Side-chain changes in a minibinder against a nuclear transport factor 2 family protein

The site on this nuclear transport factor 2 family protein, from the Terrabacteria group, mixes aromatic rings with charged side chains and exposed backbone. A binder must cover the nonpolar surface while finding partners for the polar groups it takes out of water. Every structure and binding outcome here is computed, and none comes from experiment.

Target sequence: MSGRQQDRRMSEQHPGKPERTMIDTWIERYGRAWHDKDADGVAELFTEDATYAAHPVKEPHRGRAAIRAYWRQATATQSDLRLHFGRPVVDGDRVAVEWWATMDDPDWGPSRDDAAATMPGCLLLRFTDEGLCAGLREYWNVEFGRNVPAPVGWGE

Starting design, a 67-residue minibinder that meets the site with two helices: PMTEEDVEFVRRLIRKYLFITGSDLEVFMELEDDGTLHVYFSDGTVLSSEDLTLAEFRQKILDYLNR

Modelled complex:
């Protein structure tokens, strides 16, 4: 063992604990890929065998190809996305972060002539030491309209 | 009263939600002659448009789906 590794050895037998900057970069990339409807970019944020649970009790999407396909279909009708993330809560390789999305989406809007929707949600993420997500579970709601006020203190 | 176009618009909302959540819930829709739309879910739930506008009925369905 080299001397430079003795102080760091306890982390080599477990997935690394990503740095806060690495987490913030991942979240920024996730949001940018969402804005751009870049399903390939989303898939690259995950490990090859990652799980993506878009609903907490149903089978997750498994692997990059399934995540890519889900994202391509899920975002197909969205436009004019506005997306805000809350302050991440971090414990080791586990991260929780709220998101608040507003968009036009005729599948979600209240009528043919009003496609506006608001989607608040939360991501629960598990990271590798290389900064890829190995597991994602999300909880979300959808409301009609863009004028749904966020609760006081949201995202803090 | 609901039209056949309204039925399809309601179906799109339900189909999208069931897709995103990965739900295997089955849905059957019936439009009565008086324009009342009934939505039957395989869990036994029935939602009916009654005197609601399309927007109000889509909200009723969304509230059910969000529960």
């Amino acid at each position: 063992m080299s001397g430079r590794q003795q102080d760091r050895r306890m982390s080599e037998q477990h997935p690394g604990k990503p740095e806060r900057t690495m987490i913030d970069t991942w979240i920024e990339r996730y949001g940018r890929a969402w804005h751009d409807k870049d399903a390939d970019g989303v898939a690259e944020l995950f490990t090859e065998d990652a799980t993506y649970a878009a609903h907490p009790v149903k089978e997750p999407h498994r692997g990059r190809a399934a995540i890519r396909a889900y994202w391509r279909q899920a975002t197909a009708t969205q436009s004019d996305l506005r997306l805000h993330f809350g302050r991440p809560v971090v414990d080791g390789d586990r991260v929780a972060v709220e998101w608040w999305a507003t968009m036009d989406d005729p599948d979600w809007g209240p009528s043919r002539d009003d496609a506006a929707a608001t989607m608040p949600g939360c991501l629960l993420l598990r990271f590798t030491d290389e900064g890829l997500c190995a597991g994602l579970r999300e909880y979300w709601n959808v409301e009609f309209g863009r004028n749904v006020p966020a609760p006081v203190g949201w995202g803090e | 009263p609901m039209t056949e176009e309204d039925v399809e618009f309601v179906r799109r909302l339900i189909r999208k939600y069931l897709f995103i959540t990965g739900s295997d819930l089955e849905v059957f829709m019936e439009l009565e002659d008086d324009g009342t739309l009934h939505v039957y879910f395989s869990d036994g739930t029935v939602l009916s448009s009654e005197d609601l506008t399309l927007a109000e009925f889509r909200q009723k369905i969304l509230d059910y789906l969000n529960r």

The first variant has glycine in place of binder Ile20, a first-helix residue resting against target Tyr70, Trp108 and Trp140. Predicted binding falls sharply, and no reliable complex emerges. Glycine probably leaves a hole among the rings and may also loosen the helix.

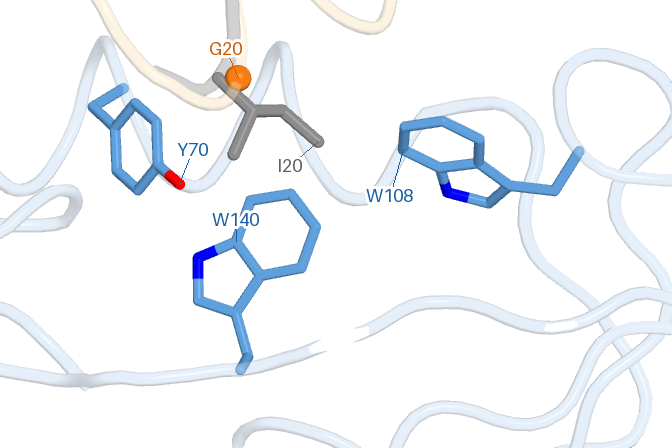
Glycine in place of Ile20, overlaid on the earlier pose, with the old side chain gray, the new residue orange and target Tyr70, Trp108 and Trp140 blue. The close-ups each come from a single predicted structure, whose polar contacts are dashed; some don't hold up in repeat predictions, and the text doesn't count them.

Glutamate is next tried in place of binder Lys16, which forms salt bridges with target Asp105 and Asp107, hydrogen-bonds to Thr77 and lies against Trp108. The predicted effect is strongly negative. The binder has no dependable placement, likely because a negative charge now faces the aspartates.

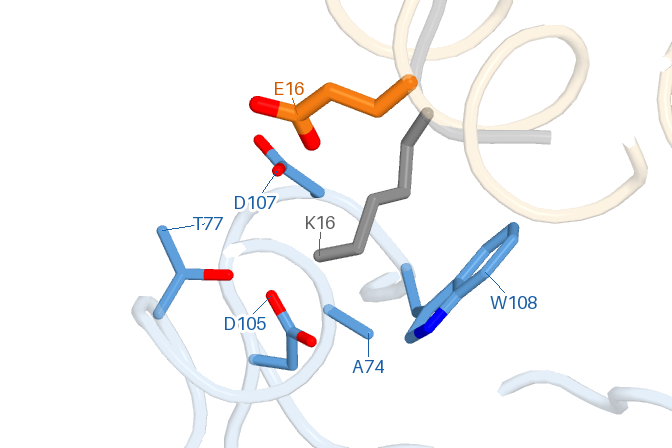
Glutamate in place of Lys16, overlaid on the earlier pose, with target Thr77, Asp105, Asp107 and Trp108.

Leucine in place of binder Ile20 revisits the contact with target Tyr70, Trp108 and Trp140. This variant is predicted to bind far better than the start and becomes the best design so far. Leucine keeps the aromatic contacts, reaches target Ala74 and hydrogen-bonds through its backbone to Tyr70, while binder Ala55 now meets target Pro110. Branching farther from the backbone probably fits this pocket better, and also suits a helix.

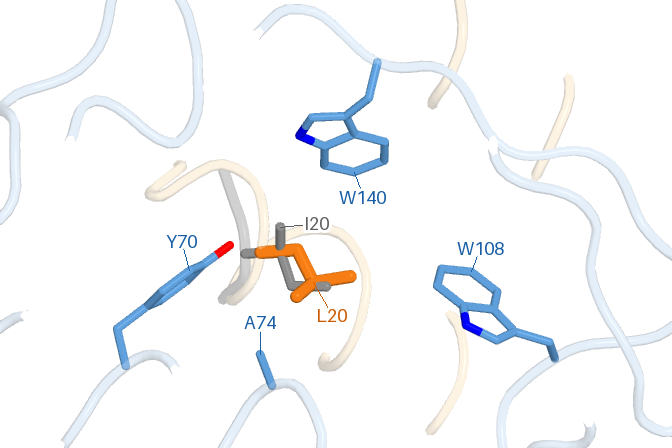
Leucine in place of Ile20, with target Tyr70, Ala74, Trp108 and Trp140.

Neighboring binder Thr21 touches target His55 and Trp140. With serine in its place, the forecast is essentially no change, and threonine stays. Serine keeps the same partners, suggesting that the methyl group adds little.

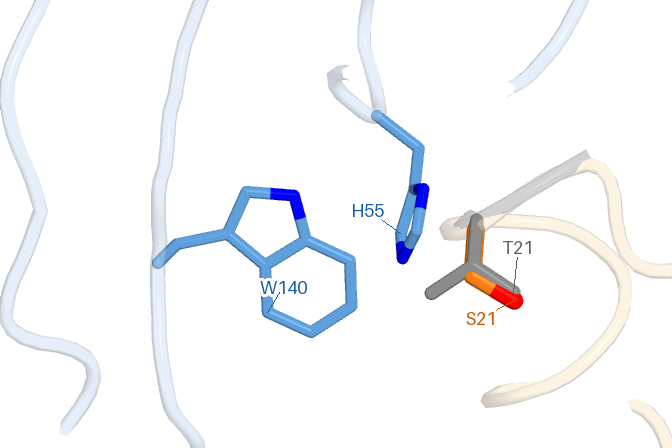
Serine in place of Thr21, with target His55 and Trp140.

In the second helix, glutamine is introduced in place of binder Asn66, which hydrogen-bonds to the backbone of target Val142. The mutation is predicted to enhance affinity and is carried forward. Glutamine retains that bond, leans on Val142 and hydrogen-bonds to target Asn141, although binder Leu62 loses touch with target Glu143. The extra methylene probably brings the amide within better reach of this strand.

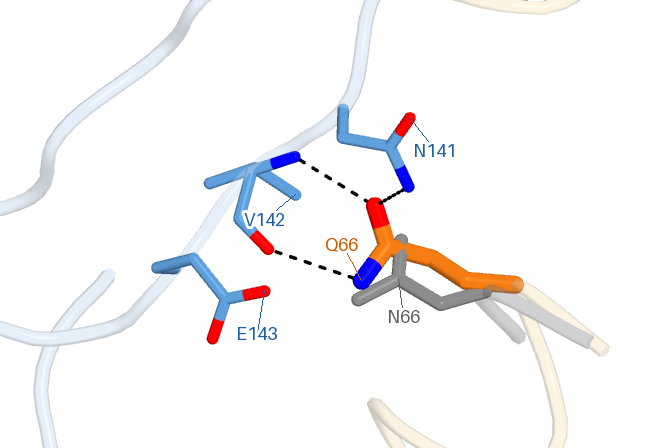
Glutamine in place of Asn66, with target Asn141, Val142 and Glu143.

Serine in place of binder Leu62 alters a contact with target Val142 and Phe144. Modelled binding drops relative to the best design so far, so leucine remains. Serine touches only Phe144, and binder Tyr17 also loses Val142. A small polar group seems to cover this hydrophobic patch poorly.

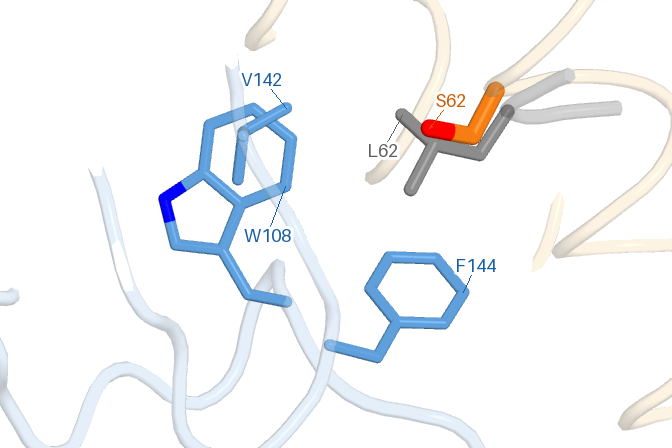
Serine in place of Leu62, with target Trp108, Val142 and Phe144.

Glutamate is tested in place of binder Asp24, a loop residue that only grazes target Lys58. The computed effect is about neutral, and aspartate is retained. Glutamate finds no lasting partner, consistent with a position at the margin of the interface.

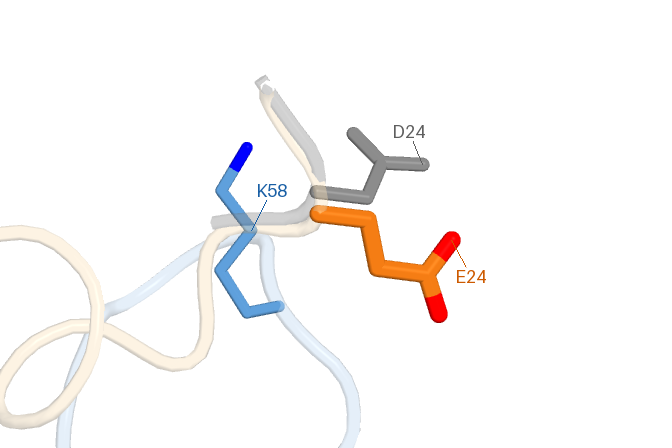
Glutamate in place of Asp24, with target Lys58.

Binder Phe19 lies along target Tyr70, Gln73 and Ala74. Serine in its place is predicted to bind worse than the best design so far and is set aside. Serine hydrogen-bonds to Gln73 but leaves Tyr70 and Ala74, and the bond apparently cannot repay the lost nonpolar contact.

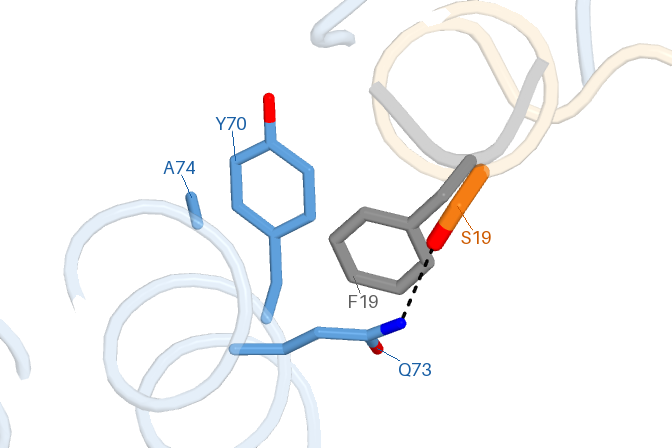
Serine in place of Phe19, with target Tyr70, Gln73 and Ala74.

If leucine is placed there instead, against the same target helix, the expected result is again impairment, and Phe19 stays. Leucine reaches only Gln73. Together, the two variants suggest that this surface needs the breadth of a ring as well as hydrophobicity.

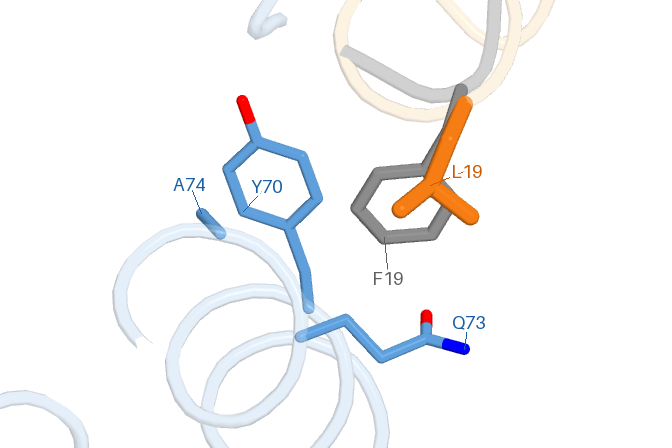
Leucine in place of Phe19, with target Tyr70, Gln73 and Ala74.

Methionine in place of binder Ala55 lengthens a second-helix side chain that touches target Pro110. This variant is predicted to raise affinity and becomes the best design so far. Methionine spans Pro110 and target Asp114. Binder Phe9 trades target Ser111 for Trp108, Gly109 and Pro110, while binder Glu5 and Asp6 release target Arg112. Closer nonpolar contact around the proline loop plausibly outweighs those polar losses.

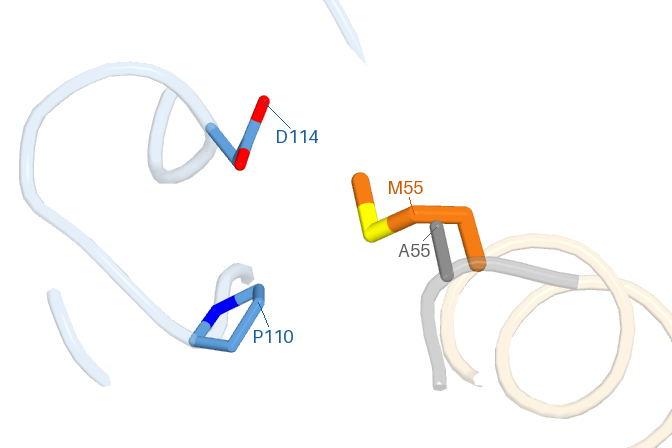
Methionine in place of Ala55, with target Pro110 and Asp114.

Asparagine is then tried in place of binder Leu20, which nestles against target Ala74, Trp108 and Trp140. Modelled binding drops steeply, no trustworthy pose is found, and leucine is kept. Asparagine resembles leucine in shape, so the likely problem is burying a polar amide among the rings.

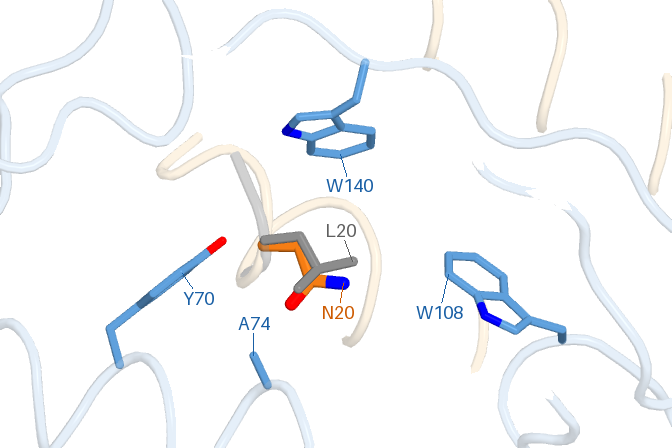
Asparagine in place of Leu20, overlaid on the earlier pose, with target Tyr70, Ala74, Trp108 and Trp140.

Methionine in place of binder Phe9 changes the residue covering target Trp108, Gly109 and Pro110. The predicted effect is negative, and the mutation is dropped. Methionine makes no persistent target contact, and binder Leu54 and Met55 lose Pro110 and Asp114, respectively, despite gains farther along the first helix. A flat, rigid ring probably holds this loop better than a flexible chain.

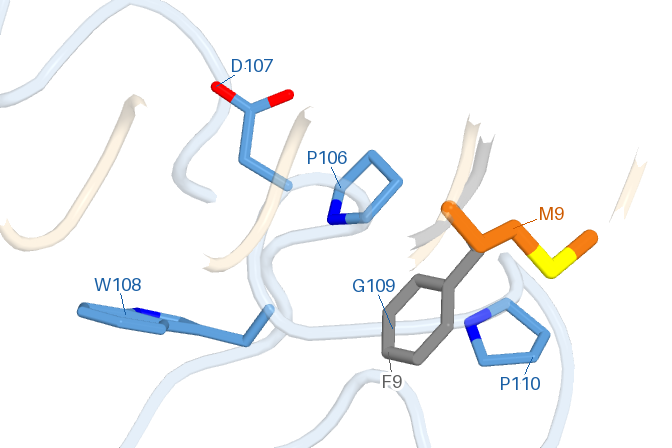
Methionine in place of Phe9, with target Trp108, Gly109 and Pro110.

Histidine is put in place of binder Met55, which reaches target Pro110 and Asp114. Predicted binding is weaker than for the best design so far, so methionine stays. Histidine touches only Pro110, and Phe9 slips from Trp108 and Gly109 toward Ser111 and Arg112. Like alanine, histidine may lack the nonpolar reach that supports the closer arrangement.

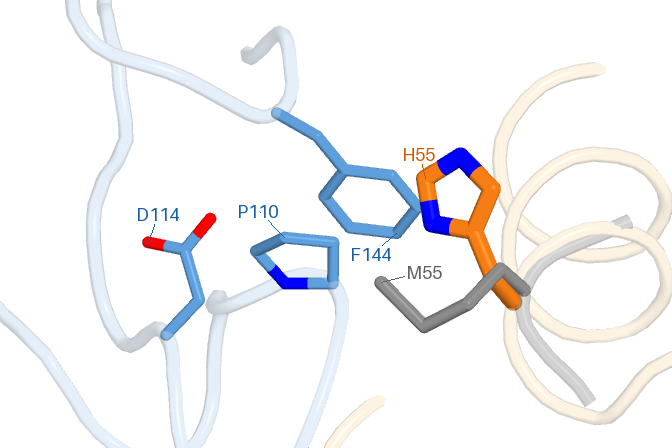
Histidine in place of Met55, with target Pro110, Asp114 and Phe144.

Binder Arg58 hydrogen-bonds to the backbone of target Trp108 and Asp114 and rests on Phe144. With glutamine in its place, the model anticipates impaired binding, and arginine is retained. Glutamine touches Pro110 and Phe144 but forms neither bond, and Phe9 and Met55 also shed contacts. It is probably too short to tie the loop together.

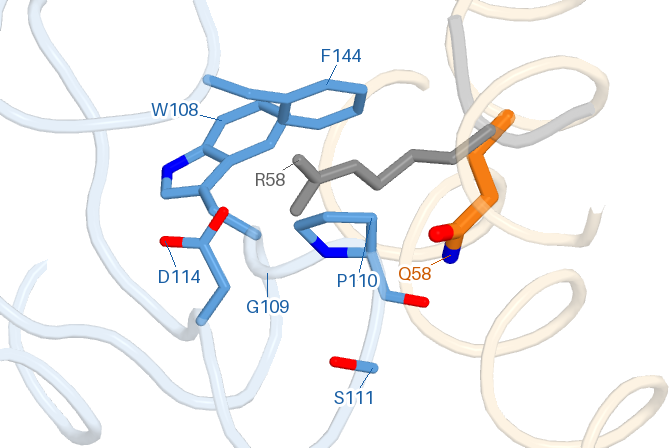
Glutamine in place of Arg58, with target Trp108, Pro110, Asp114 and Phe144.

Isoleucine in place of binder Leu54, now adjoining target Pro110, is predicted to roughly preserve affinity and is not adopted. Isoleucine keeps the contact, which seems indifferent to where the side chain branches.

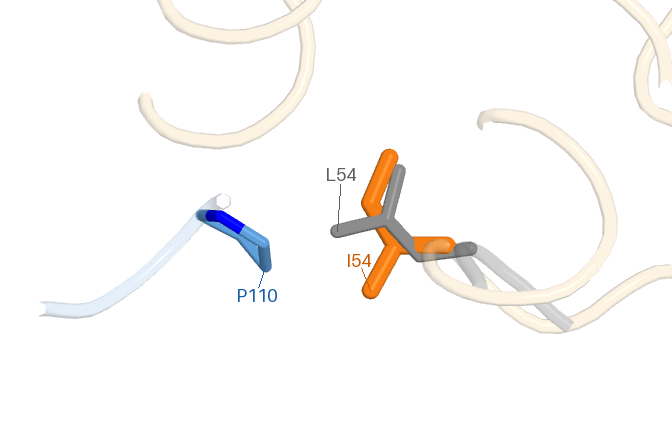
Isoleucine in place of Leu54, with target Pro110.

Tyrosine in place of binder Arg58 returns to the residue that bonds to the target backbone at Trp108 and Asp114. Computed binding declines, and arginine again stays. The ring meets Gly109, Pro110 and Phe144, but the backbone bonds vanish and Phe9 loses Trp108 and Gly109. As with glutamine, added contact appears not to replace the guanidinium group's hydrogen bonds.

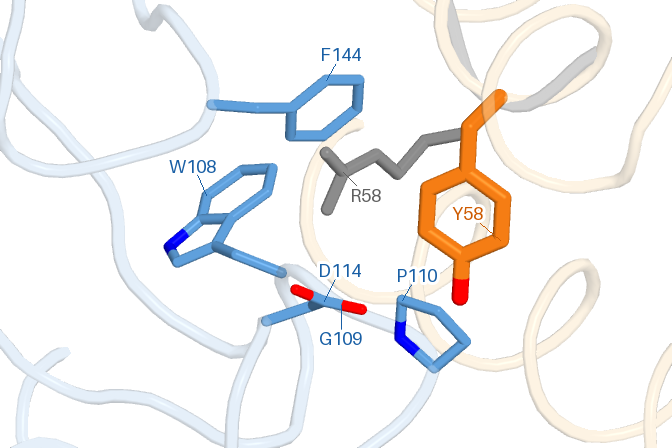
Tyrosine in place of Arg58, with target Trp108, Gly109, Pro110, Asp114 and Phe144.

The best design overall has leucine in place of Ile20, methionine in place of Ala55 and glutamine in place of Asn66. It is predicted to bind far better than the start, with a confidently modelled interface.

Final sequence: PMTEEDVEFVRRLIRKYLFLTGSDLEVFMELEDDGTLHVYFSDGTVLSSEDLTLMEFRQKILDYLQR

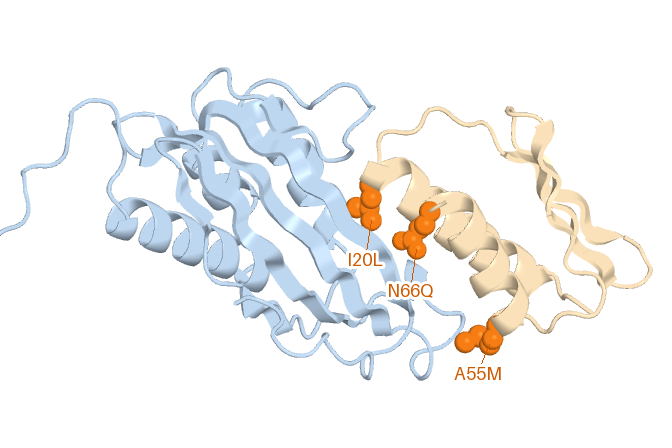
The final complex, with the target pale blue, the binder pale orange and the side chains that differ from the start as orange spheres.

For this target, the predictions favor leucine at binder position 20 in the aromatic pocket, with lysine at 16 facing target Asp105 and Asp107. They also favor phenylalanine at 19 along the target's Tyr70 helix, and phenylalanine at 9 with methionine at 55 around its Pro110 loop. Arginine at 58 supplies hydrogen bonds to the target backbone, while leucine at 62 and glutamine at 66 engage the Val142 strand. Binder positions 21, 24 and 54 tolerate the conservative changes tried. The predictions argue most strongly against emptying the pocket at 20, making it polar or reversing the charge at 16. They also disfavor giving up the rings at 9 and 19, the hydrophobic reach at 55 and 62, or the arginine at 58.